The target was a Fic/DOC family protein from Moraxella catarrhalis, or possibly a single domain of it. The site combined a helical surface with neighboring strands and loops, and the binder was a 117-residue nanobody.

Target sequence: MADYSEVRKILATSAQSQDEAIEKDRLERTITSIRTQRLAQNPIVGKYDFEHLSKIHKYLFEGLYDHAGELRPETEYWRKQSSDNTMLTEFAKASDCITIIKETSNFIIDNNYLKDLDRENFLYEFAVSYAEFNYAHPFLEGNGRATRILSQQLAQEAGYAFDSQKIDKAE

Starting nanobody: QVQLQESGGGLVQPGGSLRLSCAASGFTFSTYRMRWYRQAPGEEREFVAFIFRFPSITNYADSVKGRFTISRDNGKNTLYLQMNSLKPEDTAVYFCVATDIFNEPSWGQGTQVTVSS

The predicted pose of the binder on its target:
């Protein structure tokens, strides 16, 4: 399976009704929500590298995605330019994903897991790390949820609370 | 505010070499993804080369692979493009482009490269 958007198209087409497609999506969201809560209670320990992110993704999506925890295949689709040939949004090549994540992990480790930074410096370095995990985009699907869990774990280790809308010092 | 100033353009014969520089200021250069683009008269802007904040991660347009080398010096806040084996079709204005962590690009003014006998 080379392209998750094609997999979703096949699943949606093969559904017996639109109600079945909606119900499959609801089940996926329910299961991943439960698994997310279990990870919050019992985090997967790691070094914020691809192995760590992959274990989180596998836990979240095992049984839901055939490719859970697996690096996406190499494809030109992940490098997009606008119709006027300016840059819009693009993701890393699959061949670069592991290296980008490894270098981001090394940066985090070398800076003592962002501990003992004042709030302004923490927010800057955290935002850079979060953006690099997002740019790497290593999976066919589910990158957002896996990245948020990894990043929340990083913020908590540094002594901060993180949610999808803001980052505050943990009290 | 992001400031990008390209230099090193000029007139060169086919088969020649040029080294473009892009001096950057007003931002934390070492966290930005950097690119070169070019635009020939009457043409759309064309991607040339990309370098991540970790300089070992680079990508090139097929038309320049093996001839052009992108590099950066984060200590000097400078992006480079070494252009070898230049061809008349490389004639264009070359732009330095910096992309922040929110994927917002900032463009330089450009430097003219002309390859002709």
């Amino acid at each position: 399976m080379a392209d998750y958007s094609e997999v979703r198209k096949i699943l949606a087409t093969s559904a017996q009704s639109q109600d079945e497609a909606i119900e499959k999506d609801r089940l996926e969201r329910t299961i991943t929500s439960i698994r997310t809560q279990r990870l919050a209670q019992n985090p997967i320990v790691g070094k914020y590298d691809f192995e760590h992110l992959s274990k989180i993704h596998k836990y979240l999506f095992e049984g839901l995605y055939d490719h859970a925890g697996e690096l996406r295949p190499e494809t030109e689709y992940w490098r997009k330019q606008s119709s006027d040939n300016t840059m819009l949004t693009e993701f890393a090549k699959a061949s670069d994903c592991i290296t980008i994540i490894k270098e981001t992990s090394n940066f985090i480790i070398d800076n003592n897991y962002l501990k003992d930074l004042d709030r302004e410096n923490f927010l800057y370095e955290f935002a850079v790390s979060y953006a690099e995990f997002n740019y790497a985009h290593p999976f066919l699907e589910g990158n957002g949820r896996a990245t948020r869990i990894l990043s929340q774990q990083l913020a908590q280790e540094a002594g901060y609370a993180f949610d999808s809308q803001k980052i505050d010092k943990a009290e | 505010q992001v400031q990008l100033q390209e230099s090193g353009g000029g007139l060169v014969q086919p088969g020649g070499s040029l080294r473009l520089s892009c001096a950057a200021s007003g931002f934390t250069f070492s966290t930005y993804r950097m690119r070169w683009y070019r635009q020939a008269p009457g043409e759309e802007r064309e991607f040339v080369a990309f370098i991540f904040r970790f300089p070992s991660i680079t990508n090139y347009a097929d038309s320049v692979k093996g001839r052009f080398t992108i590099s950066r010096d984060n200590g000097k806040n400078t992006l480079y493009l070494q252009m070898n084996s230049l061809k008349p079709e490389d004639t264009a204005v070359y732009f330095c482009v910096a992309t922040d962590i929110f994927n917002e690009p900032s463009w330089g003014q450009g430097t003219q490269v002309t390859v002709s006998s």

Numbering is sequential along each chain and follows no antibody scheme. All structures and outcomes here came from computer prediction, with nothing measured at the bench.

At the start, the binder's CDR2 lay across the helical surface, with F52 against target I100, E132 and Y135, and R53 in a salt bridge with target E132. CDR1 reached target Y124, M87 and E90, while I101 of CDR3 rested on target A127 and A131. Each mutant was made from, and compared with, the best design up to that point, called the incumbent.

## Mutant 1

Three CDR2 mutations, R to I at position 53, F to S at position 54 and I to W at position 57, were predicted to be harmful. The mutant could not be placed reliably on the target. In the incumbent, R53 paired with target E132, F54 lay against target E103 and E132, and I57 against target D96, T99 and I100. Losing a charge, removing a ring or adding bulk could each have been responsible.

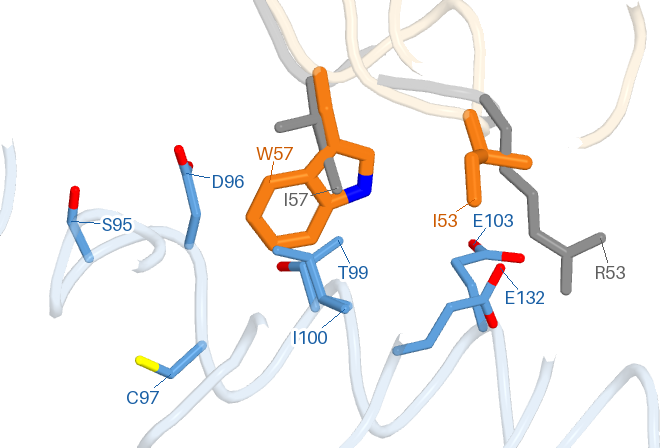
I to W at position 57 and R to I at position 53, laid onto the earlier design's pose near target D96, I100 and E132, with old side chains gray, new ones orange and target residues blue. In every panel, a dashed line is a polar contact in that particular model; the text follows the consensus of the predictions, so the two can differ.

## Mutant 2

Changing R to H at position 35 in CDR1 and N to D at position 103 in CDR3 gave a predicted gain. H35 kept arginine's contact with target M87 but lost its salt bridge to target E90. Where N103 had only brushed target L88, D103 formed a salt bridge with target K80. The binder also repositioned, gaining hydrogen bonds from its E104 to target S83 and losing one from its N59 to target K93. Neither mutation could be credited alone, and both were carried forward.

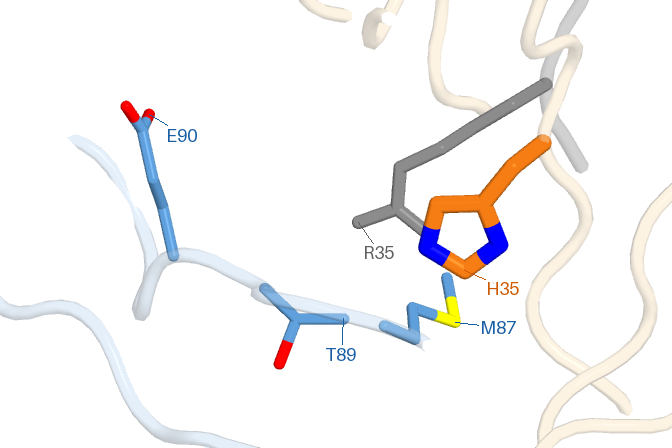
R to H at position 35, beside target M87, T89 and E90.

## Mutant 3

With F to W at position 54 and I to L at position 57, predicted affinity fell. No dependable binding arrangement emerged. Both mutations kept the side chains hydrophobic, so shape may have mattered: tryptophan needs more room beside target E103 and E132, and leucine would present a differently branched surface to target D96 and I100.

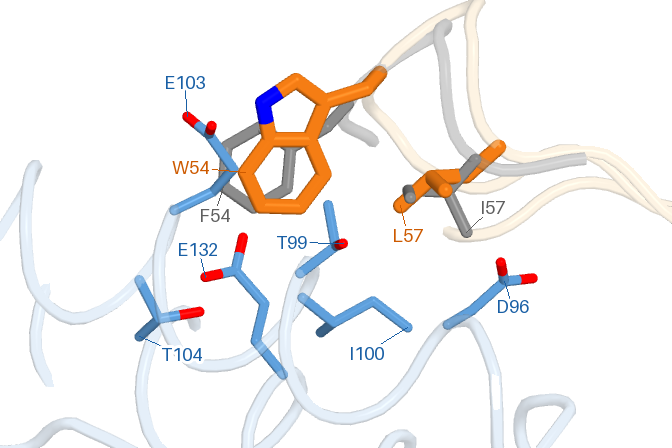
F to W at position 54 and I to L at position 57, near target D96, I100, E103 and E132.

## Mutant 4

The CDR2 pair F to R at position 52 and R to K at position 53 was predicted to bind far worse. Its placement was uncertain. F52 had covered target I100, E132 and Y135, a partly nonpolar patch that might suit arginine poorly. Lysine kept the positive charge at 53, but lacks the forked end with which arginine can grip a carboxylate such as target E132.

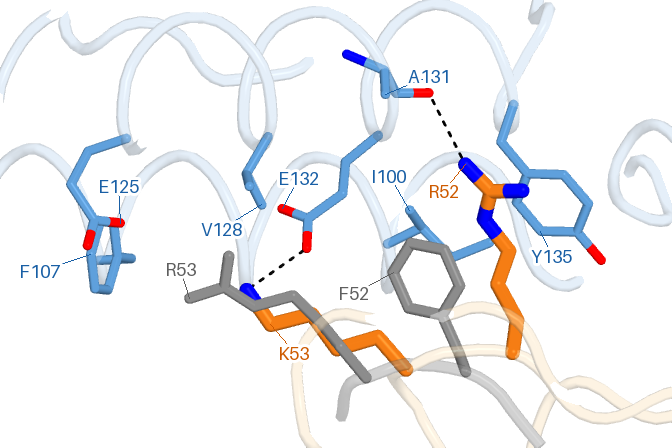
F to R at position 52 and R to K at position 53, near target I100, E132 and Y135.

## Mutant 5

Combining R to I at position 53 with F to Y at position 102 in CDR3 brought a large predicted loss. The model could not settle on a complex. Binder F102 had only grazed target K80, whereas R53 had held a salt bridge with target E132 that isoleucine cannot make. That made position 53 the likelier cause.

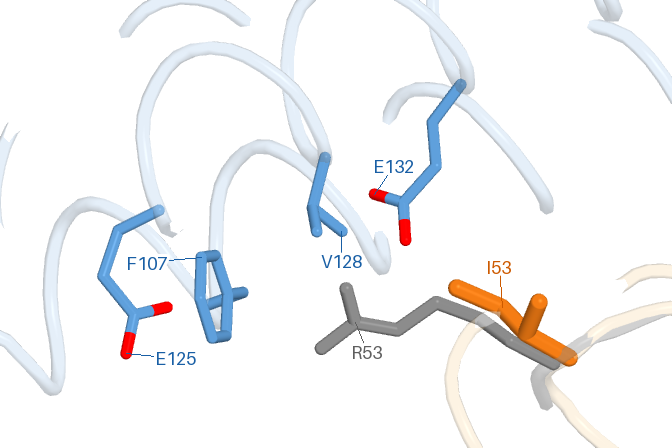
R to I at position 53, near target V128 and E132.

## Mutant 6

Predicted affinity fell sharply with R to L at position 33 in CDR1 and D to G at position 103. The resulting complex was too uncertain to interpret. Binder R33 had made only light contact with target Y135, but glycine at 103 removed the acid that paired with target K80, and may also have loosened CDR3.

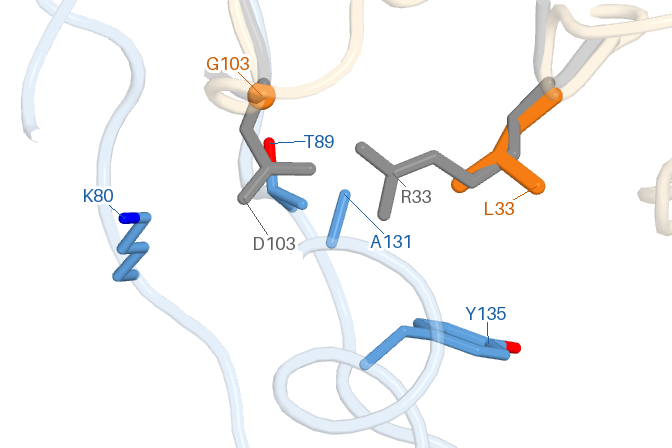
D to G at position 103 and R to L at position 33, near target K80 and Y135.

## Mutant 7

I to Q at position 57 together with F to N at position 102 was predicted to be very harmful. Polar amides replaced hydrophobic side chains, and no trustworthy placement was found. Glutamine may have been a poor substitute against target I100. Binder F102 had little target contact to lose, though it might have supported its own loop.

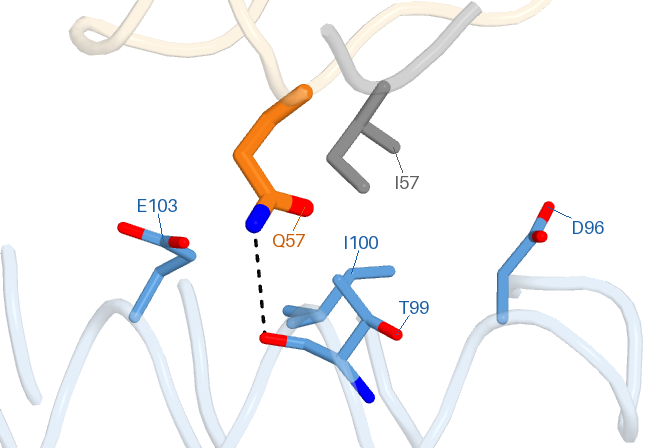
I to Q at position 57, near target D96 and I100.

## Mutant 8

The mutant carrying F to Y at position 52, E to N at position 104 and P to L at position 105 was predicted to bind far more tightly. Y52 retained phenylalanine's contacts and added a hydrogen bond to target E132. In CDR3, N104 gave up the hydrogen bonds to target S83 but removed a negative charge from near target D84.

P105 had touched target S82 and M87, while L105 nestled among target Q81 and N85 through L88. Unlike proline, leucine has a backbone NH, which plausibly allowed its new main-chain hydrogen bond with target T86.

The binder also settled differently. Its R33 formed a salt bridge with target E90 and a hydrogen bond to the target L88 backbone, while its H35 and Y37 left target M87. Binder D103 now lay along target L88 and T89. All three mutations entered the incumbent, their separate contributions unresolved.

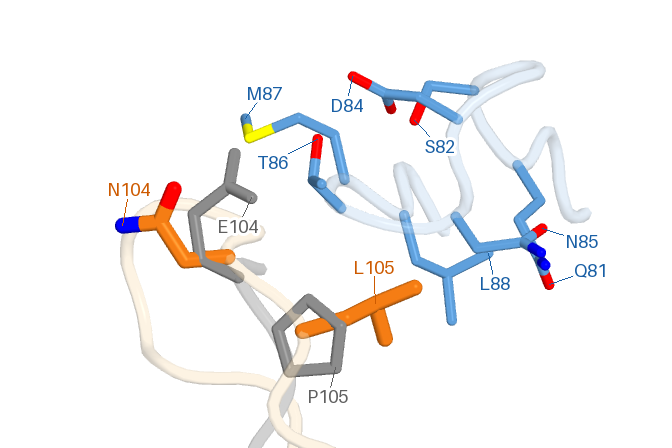
P to L at position 105 and E to N at position 104, beside target Q81, D84, T86 and M87.

## Mutant 9

D to G at position 103, with L back to P at position 105, was predicted to bind more weakly. G103 kept the backbone hydrogen bond with target L88 but lost aspartate's contact with that residue and its hydrogen bond to target T89. P105 touched only target T86 and M87, without the main-chain bond. Both losses suggested that CDR3 benefited from lying closely along this stretch.

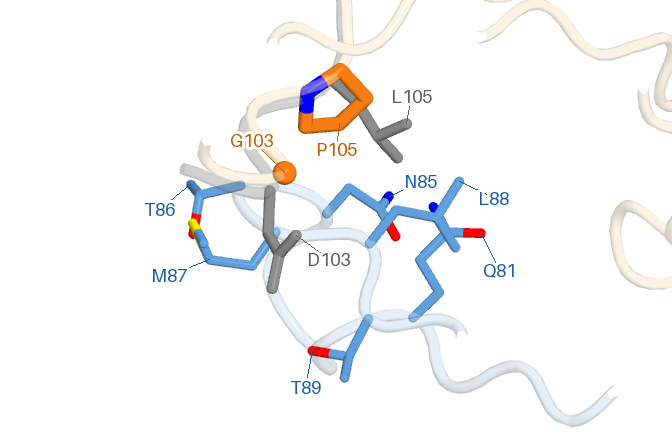
L to P at position 105 and D to G at position 103, along target T86, M87, L88 and T89.

## Mutant 10

A large predicted loss followed H to L at position 35 and D to M at position 103. H35 had touched target L88 and hydrogen-bonded to target E90, while L35 made no consistent contact. M103 rested on target M87, without aspartate's bonds to target L88 and T89. The binder moved and its R33 lost target E90, suggesting that hydrophobic contact could not replace this polar network.

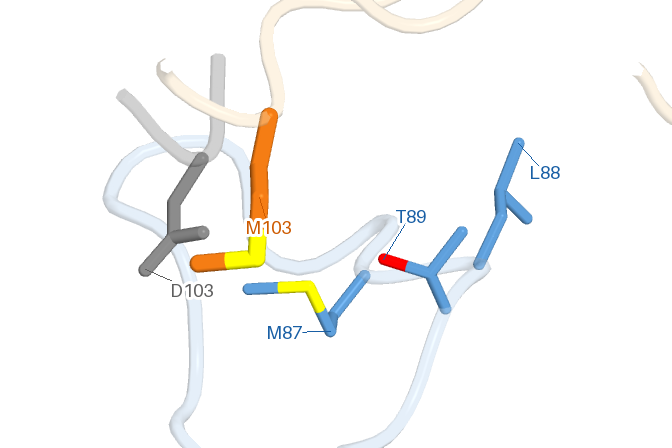
D to M at position 103, beside target M87, L88 and T89.

## Mutant 11

R to V at position 33, F to L at position 54 and L to M at position 105 were together predicted to bind much worse. No convincing complex was obtained. Valine could not reproduce R33's salt bridge with target E90, an obvious suspect. However, the mutant also lost the ring against target I100, E103 and E132 and altered the side chain against target Q81 and M87.

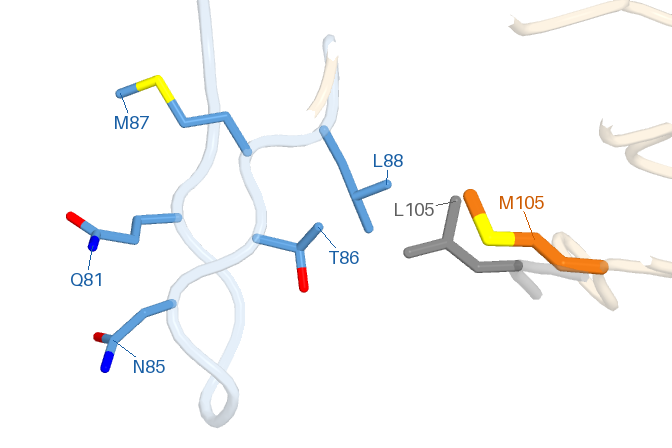
L to M at position 105, near target Q81, T86 and M87.

## Mutant 12

Predicted affinity fell with N to Q at position 59 in CDR2, F to L at position 102 and D to G at position 103. The longer Q59 stayed against target Y77 but switched its hydrogen bond from target K93 to D96. L102 remained at the fringe of target M87. G103 again lost the bond to target T89, a change shared with mutant 9 and a plausible contributor.

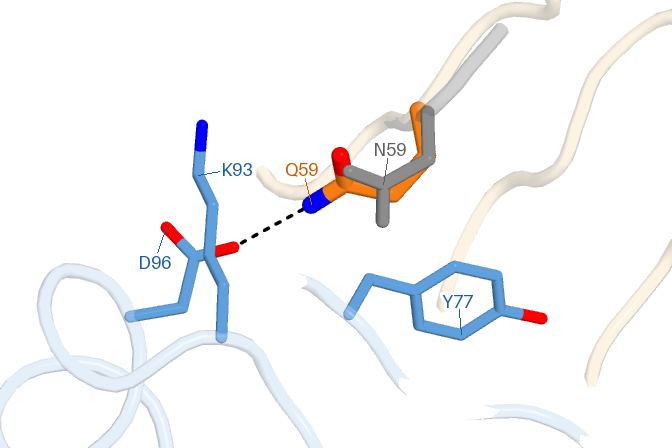
N to Q at position 59, beside target Y77, K93 and D96.

## Mutant 13

T to K at position 58 in CDR2 and T to I at position 99 in CDR3 were predicted to be harmless, leaving modelled affinity about level. Binder I99 sat more fully against target L88, while K58 lost threonine's faint contact with target K93. Hydrogen bonds from binder Y37 to target R79 and binder N59 to target K93 disappeared, perhaps offsetting the added packing. The incumbent stayed.

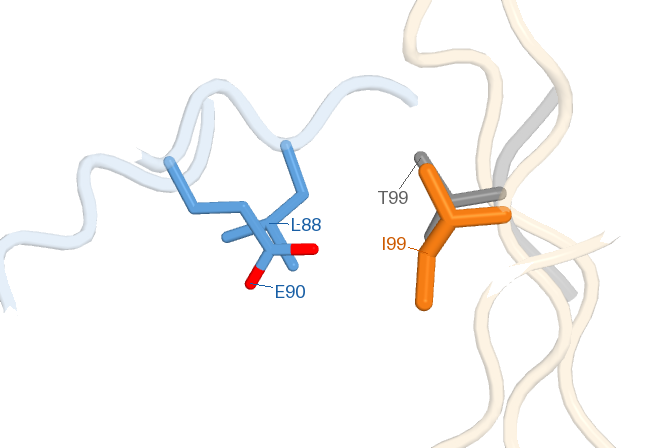
T to I at binder position 99, beside target L88 and E90.

## Mutant 14

Making F to I at position 50 and N to M at position 59 in CDR2, plus I to V at position 101 in CDR3, was predicted to be strongly harmful. I50 only skimmed target Y77, E90 and Y135, where phenylalanine had fitted closely. M59 touched target K93 without hydrogen-bonding to it, and the shorter V101 no longer reached target A131. Binder H35 also lost target L88 and E90, so the cost was probably spread across the interface.

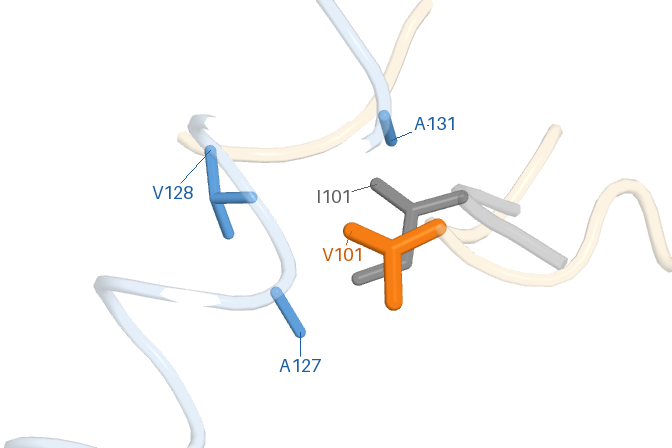
I to V at position 101, facing target A127, V128 and A131.

## Mutant 15

T to N at position 31 in CDR1, I to P at position 57 and F to L at position 102 produced a predicted loss. The direct contacts explained little: N31 still hydrogen-bonded to target Y124, P57 still met target D96 and I100, and L102 stayed peripheral. Proline may have disturbed CDR2, since binder F54 lost target I100 and binder N59 lost its bond to target K93.

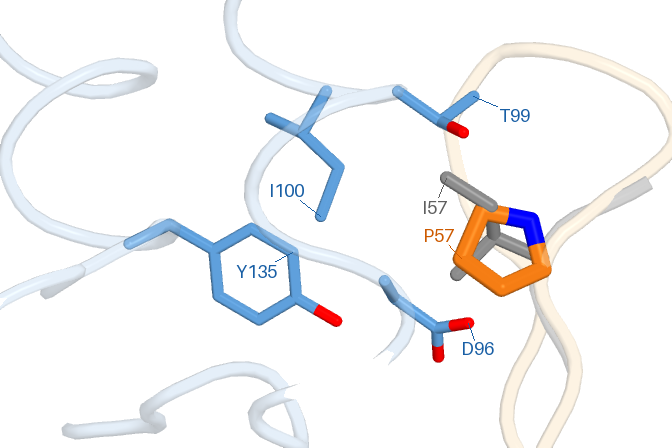
I to P at position 57, beside target D96 and I100.

## Mutant 16

With T to I at position 28 in CDR1, T to W at position 99 and D to Y at position 103, the nanobody was predicted to bind far more weakly. Its location on the target became uncertain. Both threonines had been marginal contacts, T28 with target Y124 and T99 with target L88. Two large rings may have crowded the strand around target L88, and tyrosine removed the aspartate that bonded to target T89.

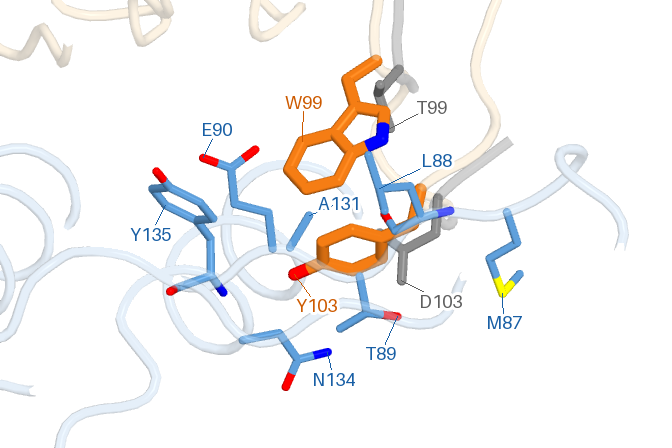
D to Y at position 103 and T to W at position 99, near target L88, T89 and E90.

## Mutant 17

Predicted affinity was essentially unchanged by H to R at position 35, F to Y at position 54 and F to Y at position 102. R35 replaced histidine's hydrogen bond to target E90 with a salt bridge. Y54 kept contact with target E103 but lost I100 and E132, and Y102 stayed at the edge of the interface. Gains and losses may have balanced, and the incumbent was retained.

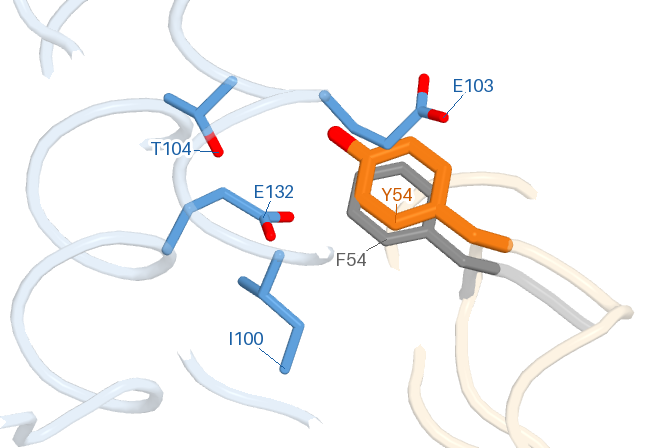
F to Y at position 54, near target I100, E103 and E132.

## Mutant 18

T to V at position 31 with F to M at position 50 was predicted to be helpful. V31 lost threonine's hydrogen bond to target Y124, and M50 kept contact with target Y77 and Y135 but not E90. These direct changes did not explain the result. Flexible methionine may have let its neighbors settle, as binder H35 and Y37 gained packing against target E90 and R79, respectively, and binder T58 gained a backbone hydrogen bond to target K93. Both mutations were kept.

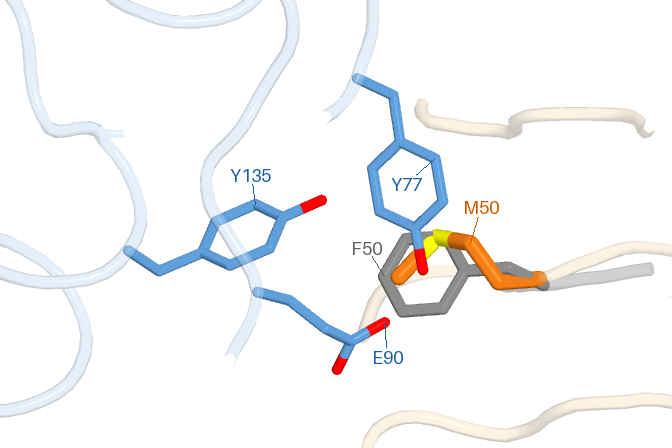
F to M at position 50, beside target Y77, E90 and Y135.

## The final design

Mutant 18 was the best design overall, with a confidently modelled interface, and was predicted to bind far better than the start. It carried V31, H35, M50, Y52, D103, N104 and L105 as its changes.

Final nanobody: QVQLQESGGGLVQPGGSLRLSCAASGFTFSVYRMHWYRQAPGEEREFVAMIYRFPSITNYADSVKGRFTISRDNGKNTLYLQMNSLKPEDTAVYFCVATDIFDNLSWGQGTQVTVSS

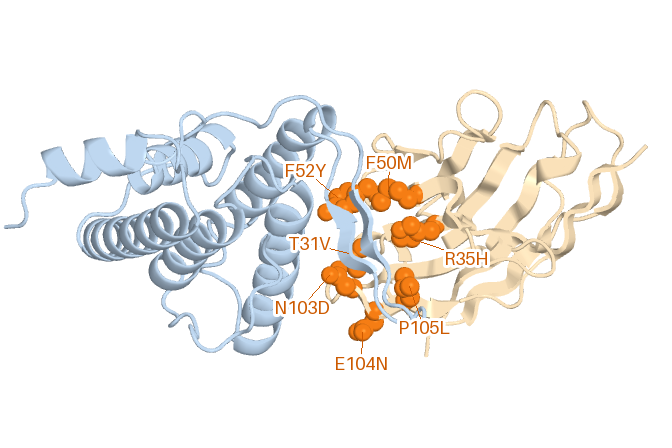
The whole final complex, with the target pale blue, the binder pale orange and side chains that differ from the start as orange spheres.

## What the predictions favored

Because mutations always came in groups, the preferences at single positions remained inferences. On the helical surface, the predictions favored aromatic rings at binder positions 52 and 54, around target I100, Y135 and E103, with arginine at 53 for target E132. Isoleucine suited both 57, against target D96 and I100, and 101, against target A127, V128 and A131. Methionine or phenylalanine at 50 spanned target Y77 and Y135, and N59 supplied a hydrogen bond to target K93.

Along the strands and loops, the predictions favored arginine at binder position 33 and histidine or arginine at 35 for target E90, aspartate at 103 for target T89, and leucine at 105. Main-chain hydrogen bonds from 103 and 105 held CDR3 against target L88 and T86, with neutral N104 between them. The binder's framework contributed too, through Y37 and F47 near target R79 and W107 at target N85.

The changes to avoid, on this predicted evidence, were replacing R33, R53 or I57, removing the rings at 52 and 54, and putting glycine or bulky residues at 103, leucine at 35 or proline at 105.